Substitutions in a nanobody directed at a Desulfobacterales STAS domain

A tyrosine on a loop marked one side of the site studied here, on a STAS domain-containing protein from Desulfobacterales. Beside it, helices presented hydrophobic side chains bordered by acidic ones. Binding was never measured: all structures and outcomes described here were computed.

Target sequence: MEISVLQEKDTVYFVVGGDIDERGADMLTNQFRELTVKAAVTNLILDFKSVAYIGSSGIGAIILFYKKLAQSGGSISIRNVSKEIYDLLSDLDINKIIRIYSA

Starting nanobody: QVQLVESGGGLVQAGGSLRLSCAASGFTVSKASMRWYRQAPGKEREWVAAIYSSRGSTYYADSVKGRFTISRDNAKNTVYLQMNSLKPEDTAVYYCNVLLKVEKYVFEDYWGQGTQVTVSA

Predicted structure:
């Protein structure tokens, strides 16, 4: 799994390239910590165009980001989600706290 | 507690069919996101198929689309993978998986022991 970081004004994009297994979740969490040490993040967007799998560790990381950003008035959303991943996240009620946009 | 037991694997000639079963206990299959994965020797585990609770929607990896069908029998609390037109490339250990919400915002993965599928030329 690879993570590309793009920033436009107050918005940071994590472009995720690969599966979000336990290692992928650790990489995402480390990237998030690095980002928040350097600056206050207002909006985080996760781009899932290349994501075919997410496990419990990946979902746990997303929830952590949601909670941390909410404490500072920021937000998180997920974009370019495949229909399979969209239905998975909807079944887990993630769509009720995080905006999720299909591809 | 939560348990997944795969069965139905075996040796089959190319072009043949097999039906895998995943018997679940400790949770209700119709209310869960059930998935099949496979792992061939020397390769990473790959997703094969999924069936989701709310709509009964089914999804397939491109490599198996049109040949494999995932289904469930809610009365037996069991998920199936019907595999048709099998190829030697389908040779792998097949695993059943469930991703459960165990608390508000707490999730856990559960895996079965796997069942071997071998497709000979």
């Amino acid at each position: 799994m690879e993570i590309s970081v793009l920033q436009e004004k107050d918005t940071v994009y994590f472009v995720v390239g690969g599966d979000i297994d336990e290692r992928g979740a650790d990489m995402l969490t480390n990237q998030f910590r690095e980002l928040t040490v350097k600056a206050a993040v207002t909006n985080l967007i996760l781009d899932f165009k290349s994501v075919a799998y997410i496990g419990s560790s990946g979902i746990g990381a997303i929830i952590l980001f949601y909670k941390k950003l909410a404490q500072s008035g920021g937000s998180i959303s997920i974009r370019n989600v495949s229909k399979e991943i969209y239905d998975l996240l909807s079944d887990l009620d993630i769509n009720k706290i995080i905006r999720i946009y299909s591809a | 507690q939560v348990q997944l037991v795969e069965s139905g694997g075996g040796l089959v000639q190319a072009g043949g069919s097999l039906r895998l079963s995943c018997a679940a206990s400790g949770f209700t299959v119709s209310k869960a996101s059930m998935r099949w994965y496979r792992q061939a020797p020397g390769k990473e585990r790959e997703w094969v198929a999924a069936i989701y609770s709310s709509r009964g929607s089914t999804y397939y990896a491109d490599s198996v689309k049109g040949r494999f069908t995932i289904s469930r029998d809610n009365a037996k609390n069991t998920v199936y993978l019907q595999m048709n037109s099998l190829k030697p490339e389908d040779t792998a250990v097949y695993y059943c998986n469930v991703l459960l919400k165990v608390e508000k915002y707490v999730f856990e993965d559960y895996w079965g022991q796997g069942t071997q599928v071998t497709v000979s030329a």

Residues were numbered sequentially along each chain, not by an antibody scheme. In the starting model, the binder's CDR2 loop faced target Glu84, Asp87 and Asp91, its CDR3 covered the hydrophobic patch around target Ile59 and Leu92, and its Arg35 and Tyr37 lay against target Tyr53. Each trial made substitutions in the best binder so far, called the reference, and was compared with it.

1. Changing serine 53 to asparagine and tyrosine 59 to arginine, both in CDR2, was predicted to leave binding much as it was. Asn53 kept a hydrogen bond to target Asp91, though not the backbone one. Arg59 replaced the tyrosine's hydrogen bond to target Asp87 with a salt bridge but lost contact with Glu84. Gains and losses may have cancelled, and the reference stood.

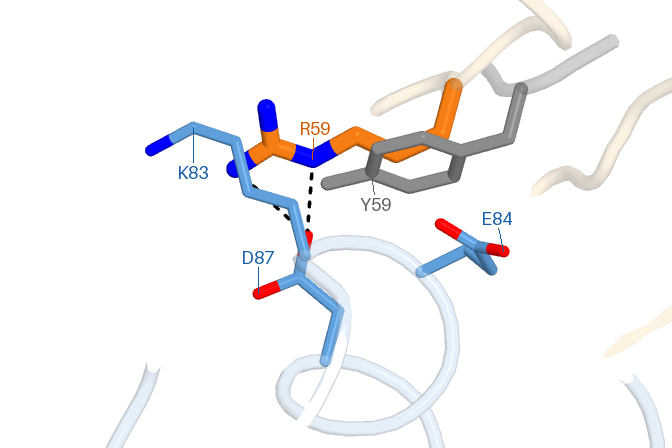
Tyrosine 59 to arginine near target Lys83, Glu84 and Asp87, with the old side chain gray, the new one orange and target residues blue. The close-ups each come from a single predicted structure, whose polar contacts are dashed; the text follows the consensus of the predictions, so the two can differ.

2. After serine 57 to asparagine and tyrosine 59 to glutamine, predicted affinity was about level with the reference, which was kept. Position 57 only grazed target Asp87 with either side chain. Gln59 preserved the hydrogen bond to Asp87 and the packing on target Lys83 and Glu84, suggesting that a ring was dispensable there in this pose.

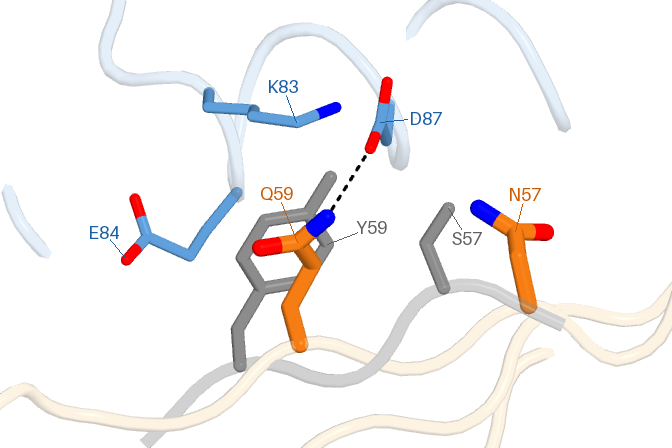
Tyrosine 59 to glutamine and serine 57 to asparagine, with target Lys83, Glu84 and Asp87.

3. Arginine 35 to glutamine in CDR1, with tyrosine 105 to histidine in CDR3, was predicted to be unfavorable and was dropped. Arg35 had rested on target Tyr53, and Tyr105 on target Ile63 and Ile97. The smaller replacements may have covered these surfaces less well, but the variant could not be placed reliably.

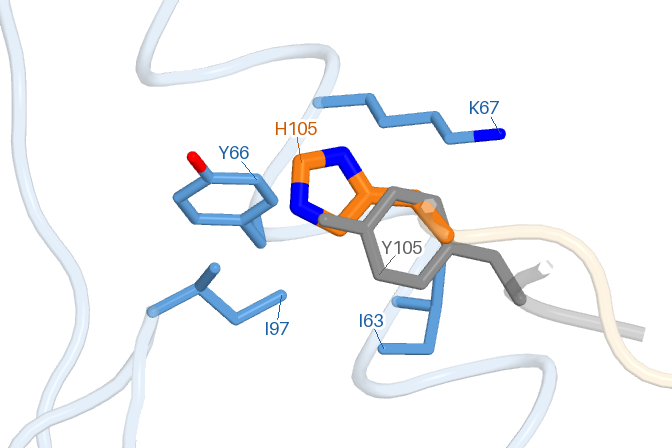
Tyrosine 105 to histidine, with target Ile63, Tyr66, Lys67 and Ile97.

4. Changing arginine 35 to tryptophan and tyrosine 105 to glutamate was predicted to improve binding, and this variant became the reference. Where arginine had contacted only target Tyr53, the broad indole hydrogen-bonded to it and packed across Tyr53, Gly55, Ser56 and Ile59. Glu105 left target Ile63 but stayed on Ile97, packed on and hydrogen-bonded to Tyr66, and made a backbone hydrogen bond with Lys67. The whole binder shifted: its Tyr37 left target Tyr53 to hydrogen-bond with Glu22 and Ser56, while its Ser33 lost target Asp91 and its Trp47 lost Glu84. Neither substitution could be credited alone.

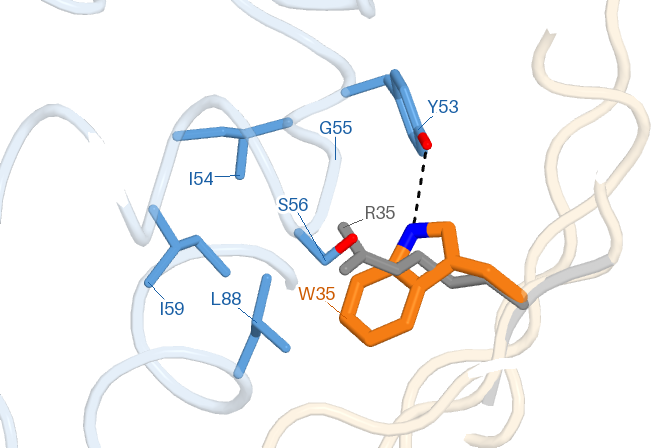
Arginine 35 to tryptophan, with the old binder laid onto the new pose, near target Tyr53, Gly55, Ser56 and Ile59.

5. After tyrosine 52 to alanine in CDR2 and leucine 99 to threonine in CDR3, the computed affinity fell far below the reference, and no dependable pose emerged. Tyr52 had packed on target Tyr53, Glu84 and Leu88 and hydrogen-bonded to the backbone of Ile54; Leu99 had covered target Ile59 and Leu92. Shrinking both presumably removed too much buried surface, and neither change was kept.

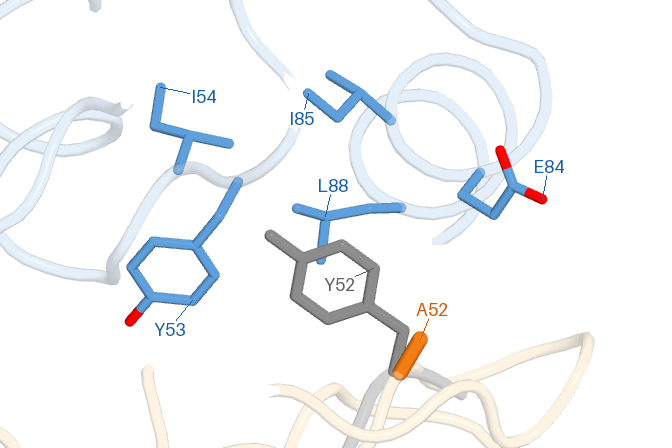
Tyrosine 52 to alanine, laid onto the reference pose, with target Tyr53, Ile54, Glu84 and Leu88.

6. Arginine 55 to tyrosine in CDR2, with glutamate 105 to arginine, was strongly unfavorable in the prediction and was discarded. Arg55 had formed a salt bridge with target Asp87, although it lay near the like-charged Lys83. Arg105 would have brought a positive charge toward target Lys67, a possible source of repulsion, but no trustworthy pose was available to confirm this.

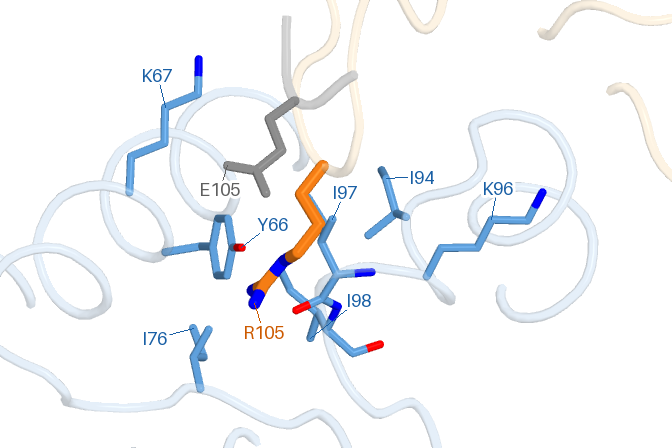
Glutamate 105 to arginine, laid onto the reference pose, with target Tyr66, Lys67, Lys96 and Ile97.

7. Changing serine 33 to lysine in CDR1 and serine 57 to asparagine was computed to compromise binding severely, so the reference stood. The serines had only brushed target Leu88 and Glu84, respectively, and the variant's placement was uncertain. Because Asn57 had been tolerated in the earlier pose, the likelier cause was a long, charged lysine beside the target's leucines.

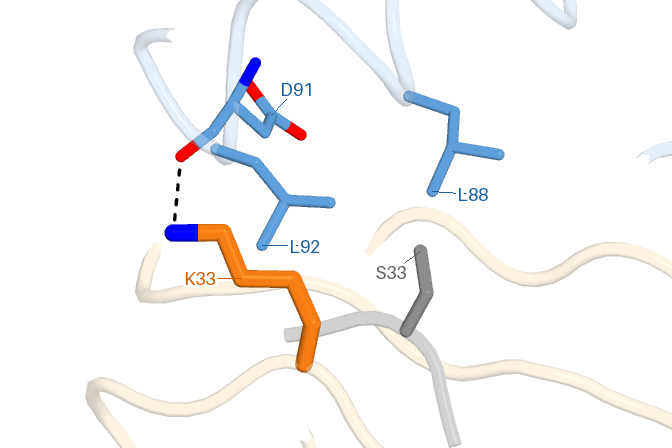
Serine 33 to lysine, with target Leu88, Asp91 and Leu92.

8. After tyrosine 52 to arginine and tyrosine 59 to phenylalanine, the model indicated a large loss of affinity and gave no reliable pose. Since the shift, binder Tyr59 had packed on target Tyr53, which phenylalanine could plausibly also do. Suspicion therefore fell on losing the Tyr52 ring between target Tyr53 and Leu88. Both tyrosines were retained.

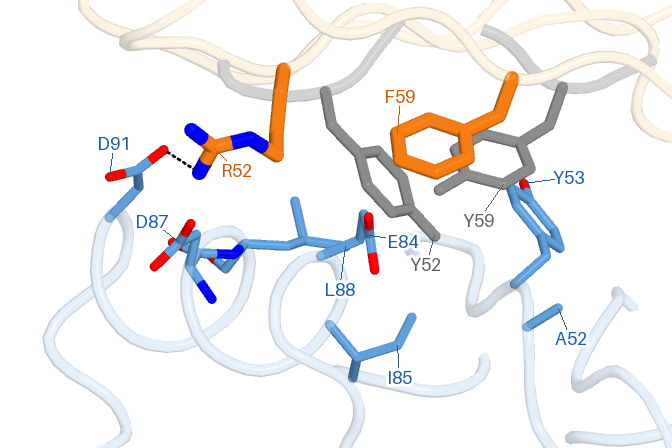
Tyrosine 52 to arginine and tyrosine 59 to phenylalanine, with target Tyr53, Glu84 and Leu88.

9. Serine 54 to valine in CDR2, with leucine 99 to methionine, had little predicted effect and was not adopted. Val54 still packed on target Asp87 but lacked the hydroxyl to bond with Asp91. Met99 kept the leucine's contacts with target Ile59 and Leu92 and also reached Ser56, perhaps offsetting that loss.

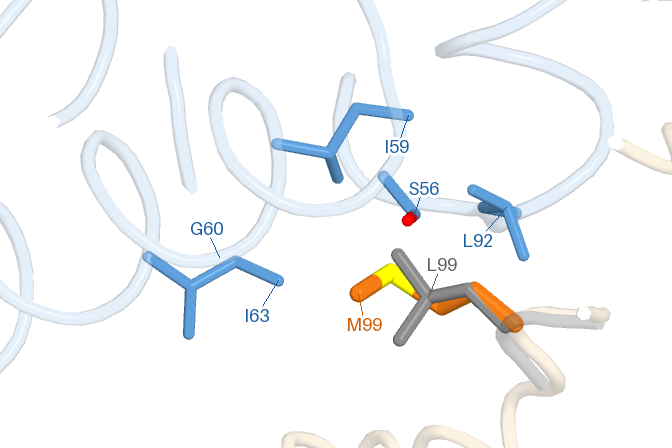
Leucine 99 to methionine, with target Ser56, Ile59 and Leu92.

10. Changing tyrosine 52 to phenylalanine and serine 53 to glutamate was predicted to weaken binding greatly, and the pair was rejected. No pose was convincing, but chemistry offered two explanations. Phenylalanine lacked the hydroxyl for bonding to the backbone of target Ile54, and glutamate put a negative charge where serine had hydrogen-bonded to target Asp91.

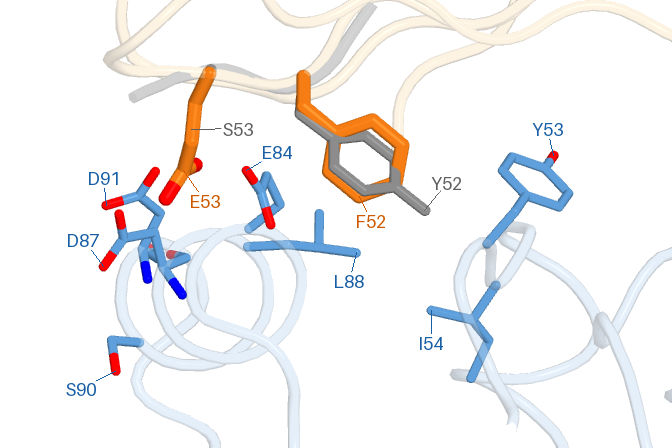
Tyrosine 52 to phenylalanine and serine 53 to glutamate, laid onto the reference pose, with target Tyr53, Ile54, Asp87 and Asp91.

11. After phenylalanine 107 to tyrosine in CDR3, predicted affinity rose, giving a new reference. The ring stayed on target Ile63, Leu92 and Ile94, though it left Ile97, and the added hydroxyl hydrogen-bonded to the backbone of Leu92. As this substitution was made alone, the gain belonged to it, probably because it supplied a polar anchor while preserving most of the packing.

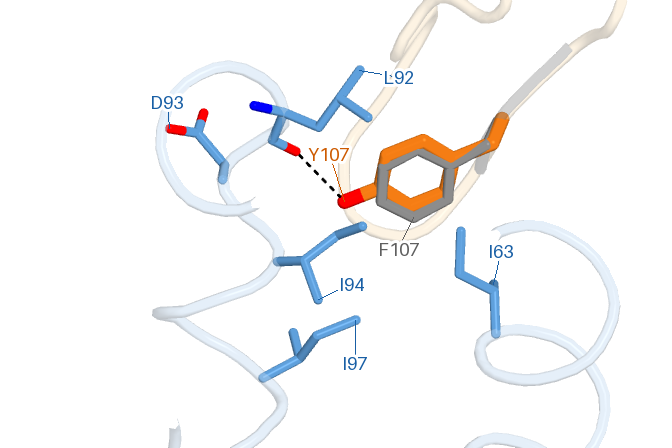
Phenylalanine 107 to tyrosine, with target Ile63, Leu92, Ile94 and Ile97.

12. Serine 53 to proline was computed to be strongly unfavorable and was set aside. Proline packed on target Asp91 but could not donate the serine's hydrogen bond, and the neighboring binder Ser54 lost its packing on target Asp87. In this reference, the rigid ring may have disturbed the seating of CDR2.

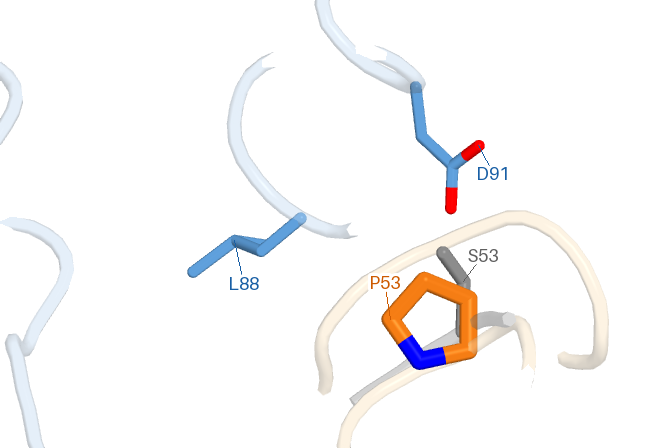
Serine 53 to proline, with target Leu88 and Asp91.

13. Changing serine 33 to proline and arginine 55 to glycine was predicted to strengthen binding, and both were carried forward. Pro33 packed on target Leu88 and Leu92, where serine had hardly reached, a good match of nonpolar surfaces. Gly55 made no steady contact, giving up the salt bridge to target Asp87 but also removing a like charge near Lys83. Binder Ser53 gained packing on target Asp91, while Trp35 lost target Ile59 and Asn97 lost its hydrogen bond to target Ser56. The separate contributions remained unresolved.

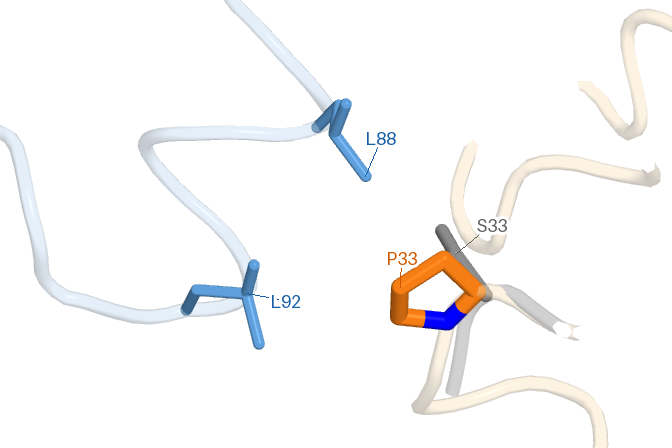
Serine 33 to proline, with target Leu88 and Leu92.

14. After glutamate 105 to tyrosine and tyrosine 107 to phenylalanine, modelled affinity dropped, and the reference was kept. These reversions preserved the packing but removed the hydrogen bonds to target Tyr66 and to the backbone of Leu92. The result agreed with trial 11 on the value of the Tyr107 hydroxyl, without isolating the role of Glu105.

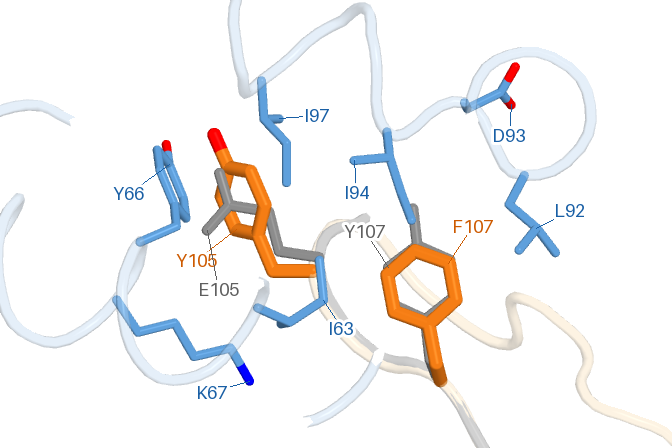
Glutamate 105 to tyrosine and tyrosine 107 to phenylalanine, with target Ile63, Tyr66, Lys67 and Leu92.

15. Serine 57 to lysine, with lysine 101 to leucine in CDR3, was predicted to be unfavorable and went no further. Lys57 packed on target Glu84, which serine had only skimmed, and binder Trp35 regained target Ile59. Leu101 still touched target Asp93 but could not form the lysine's salt bridge, a loss that apparently outweighed the added packing.

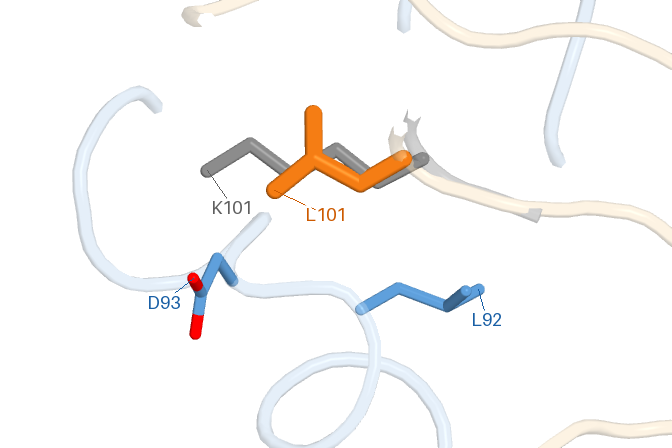
Lysine 101 to leucine, with target Leu92 and Asp93.

16. Changing tyrosine 52 to glutamate and serine 57 to alanine was computed to impair binding badly, so the reference remained. The variant had no credible pose. With Ser57 at the fringe of the interface, the likelier cause was replacing Tyr52, and its packing and hydrogen bond, with an acid next to target Glu84.

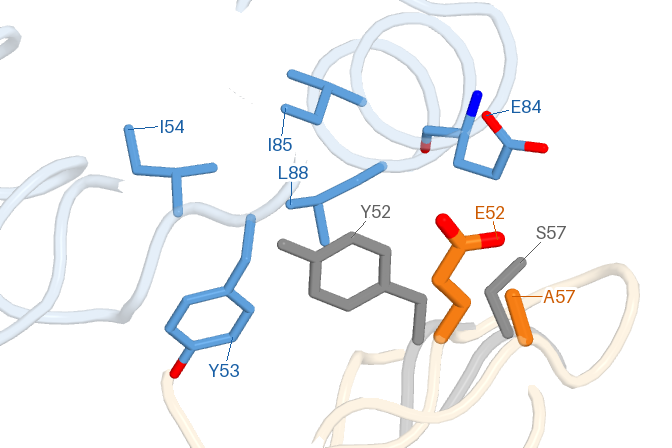
Tyrosine 52 to glutamate and serine 57 to alanine, laid onto the reference pose, with target Tyr53, Ile54, Glu84 and Leu88.

17. After alanine 50 to leucine and serine 54 to tyrosine, both in CDR2, expected affinity fell steeply, and the variant was discarded. Ala50 had sat against target Tyr53, while Ser54 had packed on target Asp87 and bonded to Asp91 through side chain and backbone. Either larger residue might have crowded the interface, though no pose was secure enough to show it.

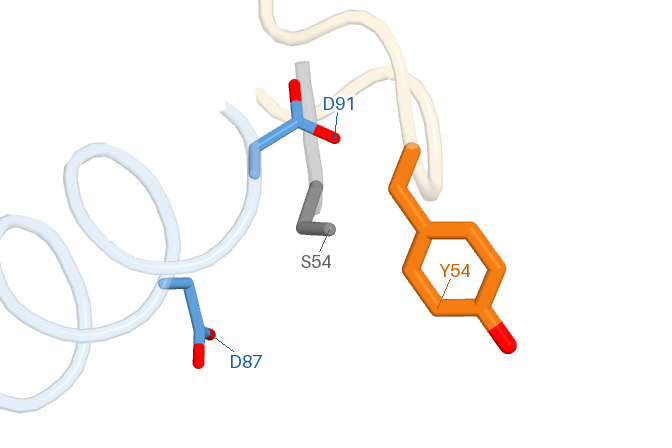
Serine 54 to tyrosine, with target Asp87 and Asp91.

18. Serine 53 to alanine, with leucine 99 to glutamate, was highly unfavorable in the model and was not retained. Alanine could not make the serine's side-chain hydrogen bond to target Asp91, and glutamate put a charge where leucine had packed on target Ser56 and Ile59. Burying that charge was plausibly costly, but the complex could not be modelled with confidence.

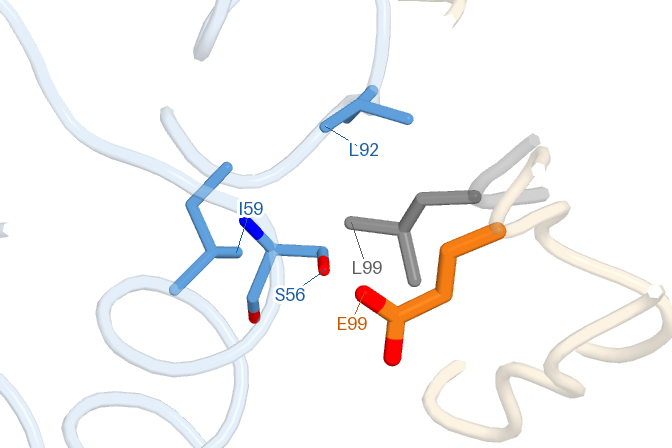
Leucine 99 to glutamate, laid onto the reference pose, with target Ser56, Ile59 and Leu92.

19. Changing serine 53 to proline and lysine 101 to arginine was predicted to improve binding, and the variant became the reference. Arg101 kept the packing and salt bridge with target Asp93. Pro53 gave up the hydrogen bond to target Asp91 but packed on both Asp91 and Leu88. The same proline had fared poorly in trial 12, so either Pro33 and Gly55 had helped accommodate it or Arg101 compensated; the contacts did not settle which.

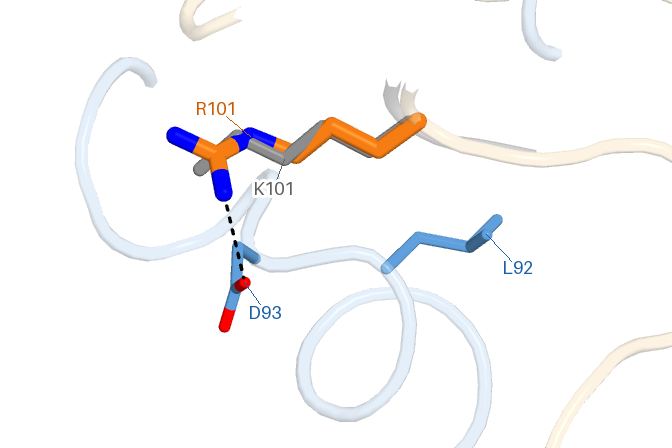
Lysine 101 to arginine, with target Leu92 and Asp93.

The design from trial 19 was the best overall, with a confidently modelled interface and predicted binding far better than at the start. It differed from the starting nanobody at Pro33, Trp35, Pro53, Gly55, Arg101, Glu105 and Tyr107.

Final nanobody: QVQLVESGGGLVQAGGSLRLSCAASGFTVSKAPMWWYRQAPGKEREWVAAIYPSGGSTYYADSVKGRFTISRDNAKNTVYLQMNSLKPEDTAVYYCNVLLRVEKEVYEDYWGQGTQVTVSA

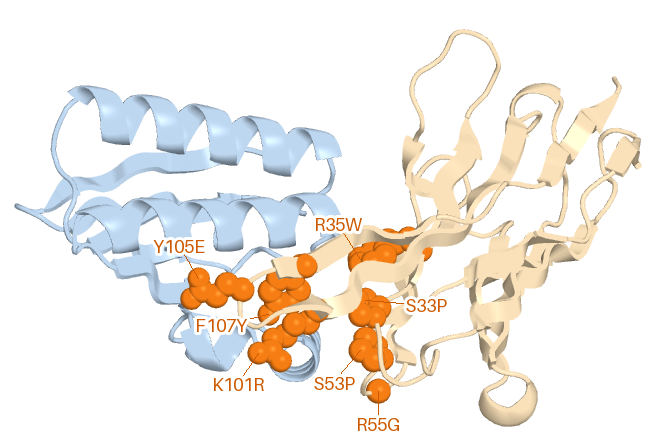
The final complex, with the target pale blue, the binder pale orange and the side chains that differ from the start as orange spheres.

The predictions favored a binder that enclosed target Tyr53 with aromatic residues: Trp35, Trp47, Tyr52 and Tyr59, beside a small Ala50. Every variant lacking Tyr52 fared far worse, although each carried a second substitution. The target's hydrophobic patch was best met by compact Pro33 on Leu88 and Leu92, leucine or perhaps methionine at binder position 99 against Ile59, and Tyr107, whose ring covered Ile63 and Ile94 while its hydroxyl reached the Leu92 backbone.

Around this core, the predictions favored matched polar partners: a positive side chain at binder position 101 for target Asp93, Glu105 for target Tyr66, Tyr37 for target Glu22, and a small residue such as Ser54 for target Asp91. Proline at binder position 53 was favored only alongside Pro33, Gly55 and Arg101. With the caution that they were tested in pairs, the changes to avoid were charges facing the hydrophobic patch (binder positions 33 and 99), like charges facing the target's own (acids at 52 and 53, arginine at 105), and added bulk at 50 and 54.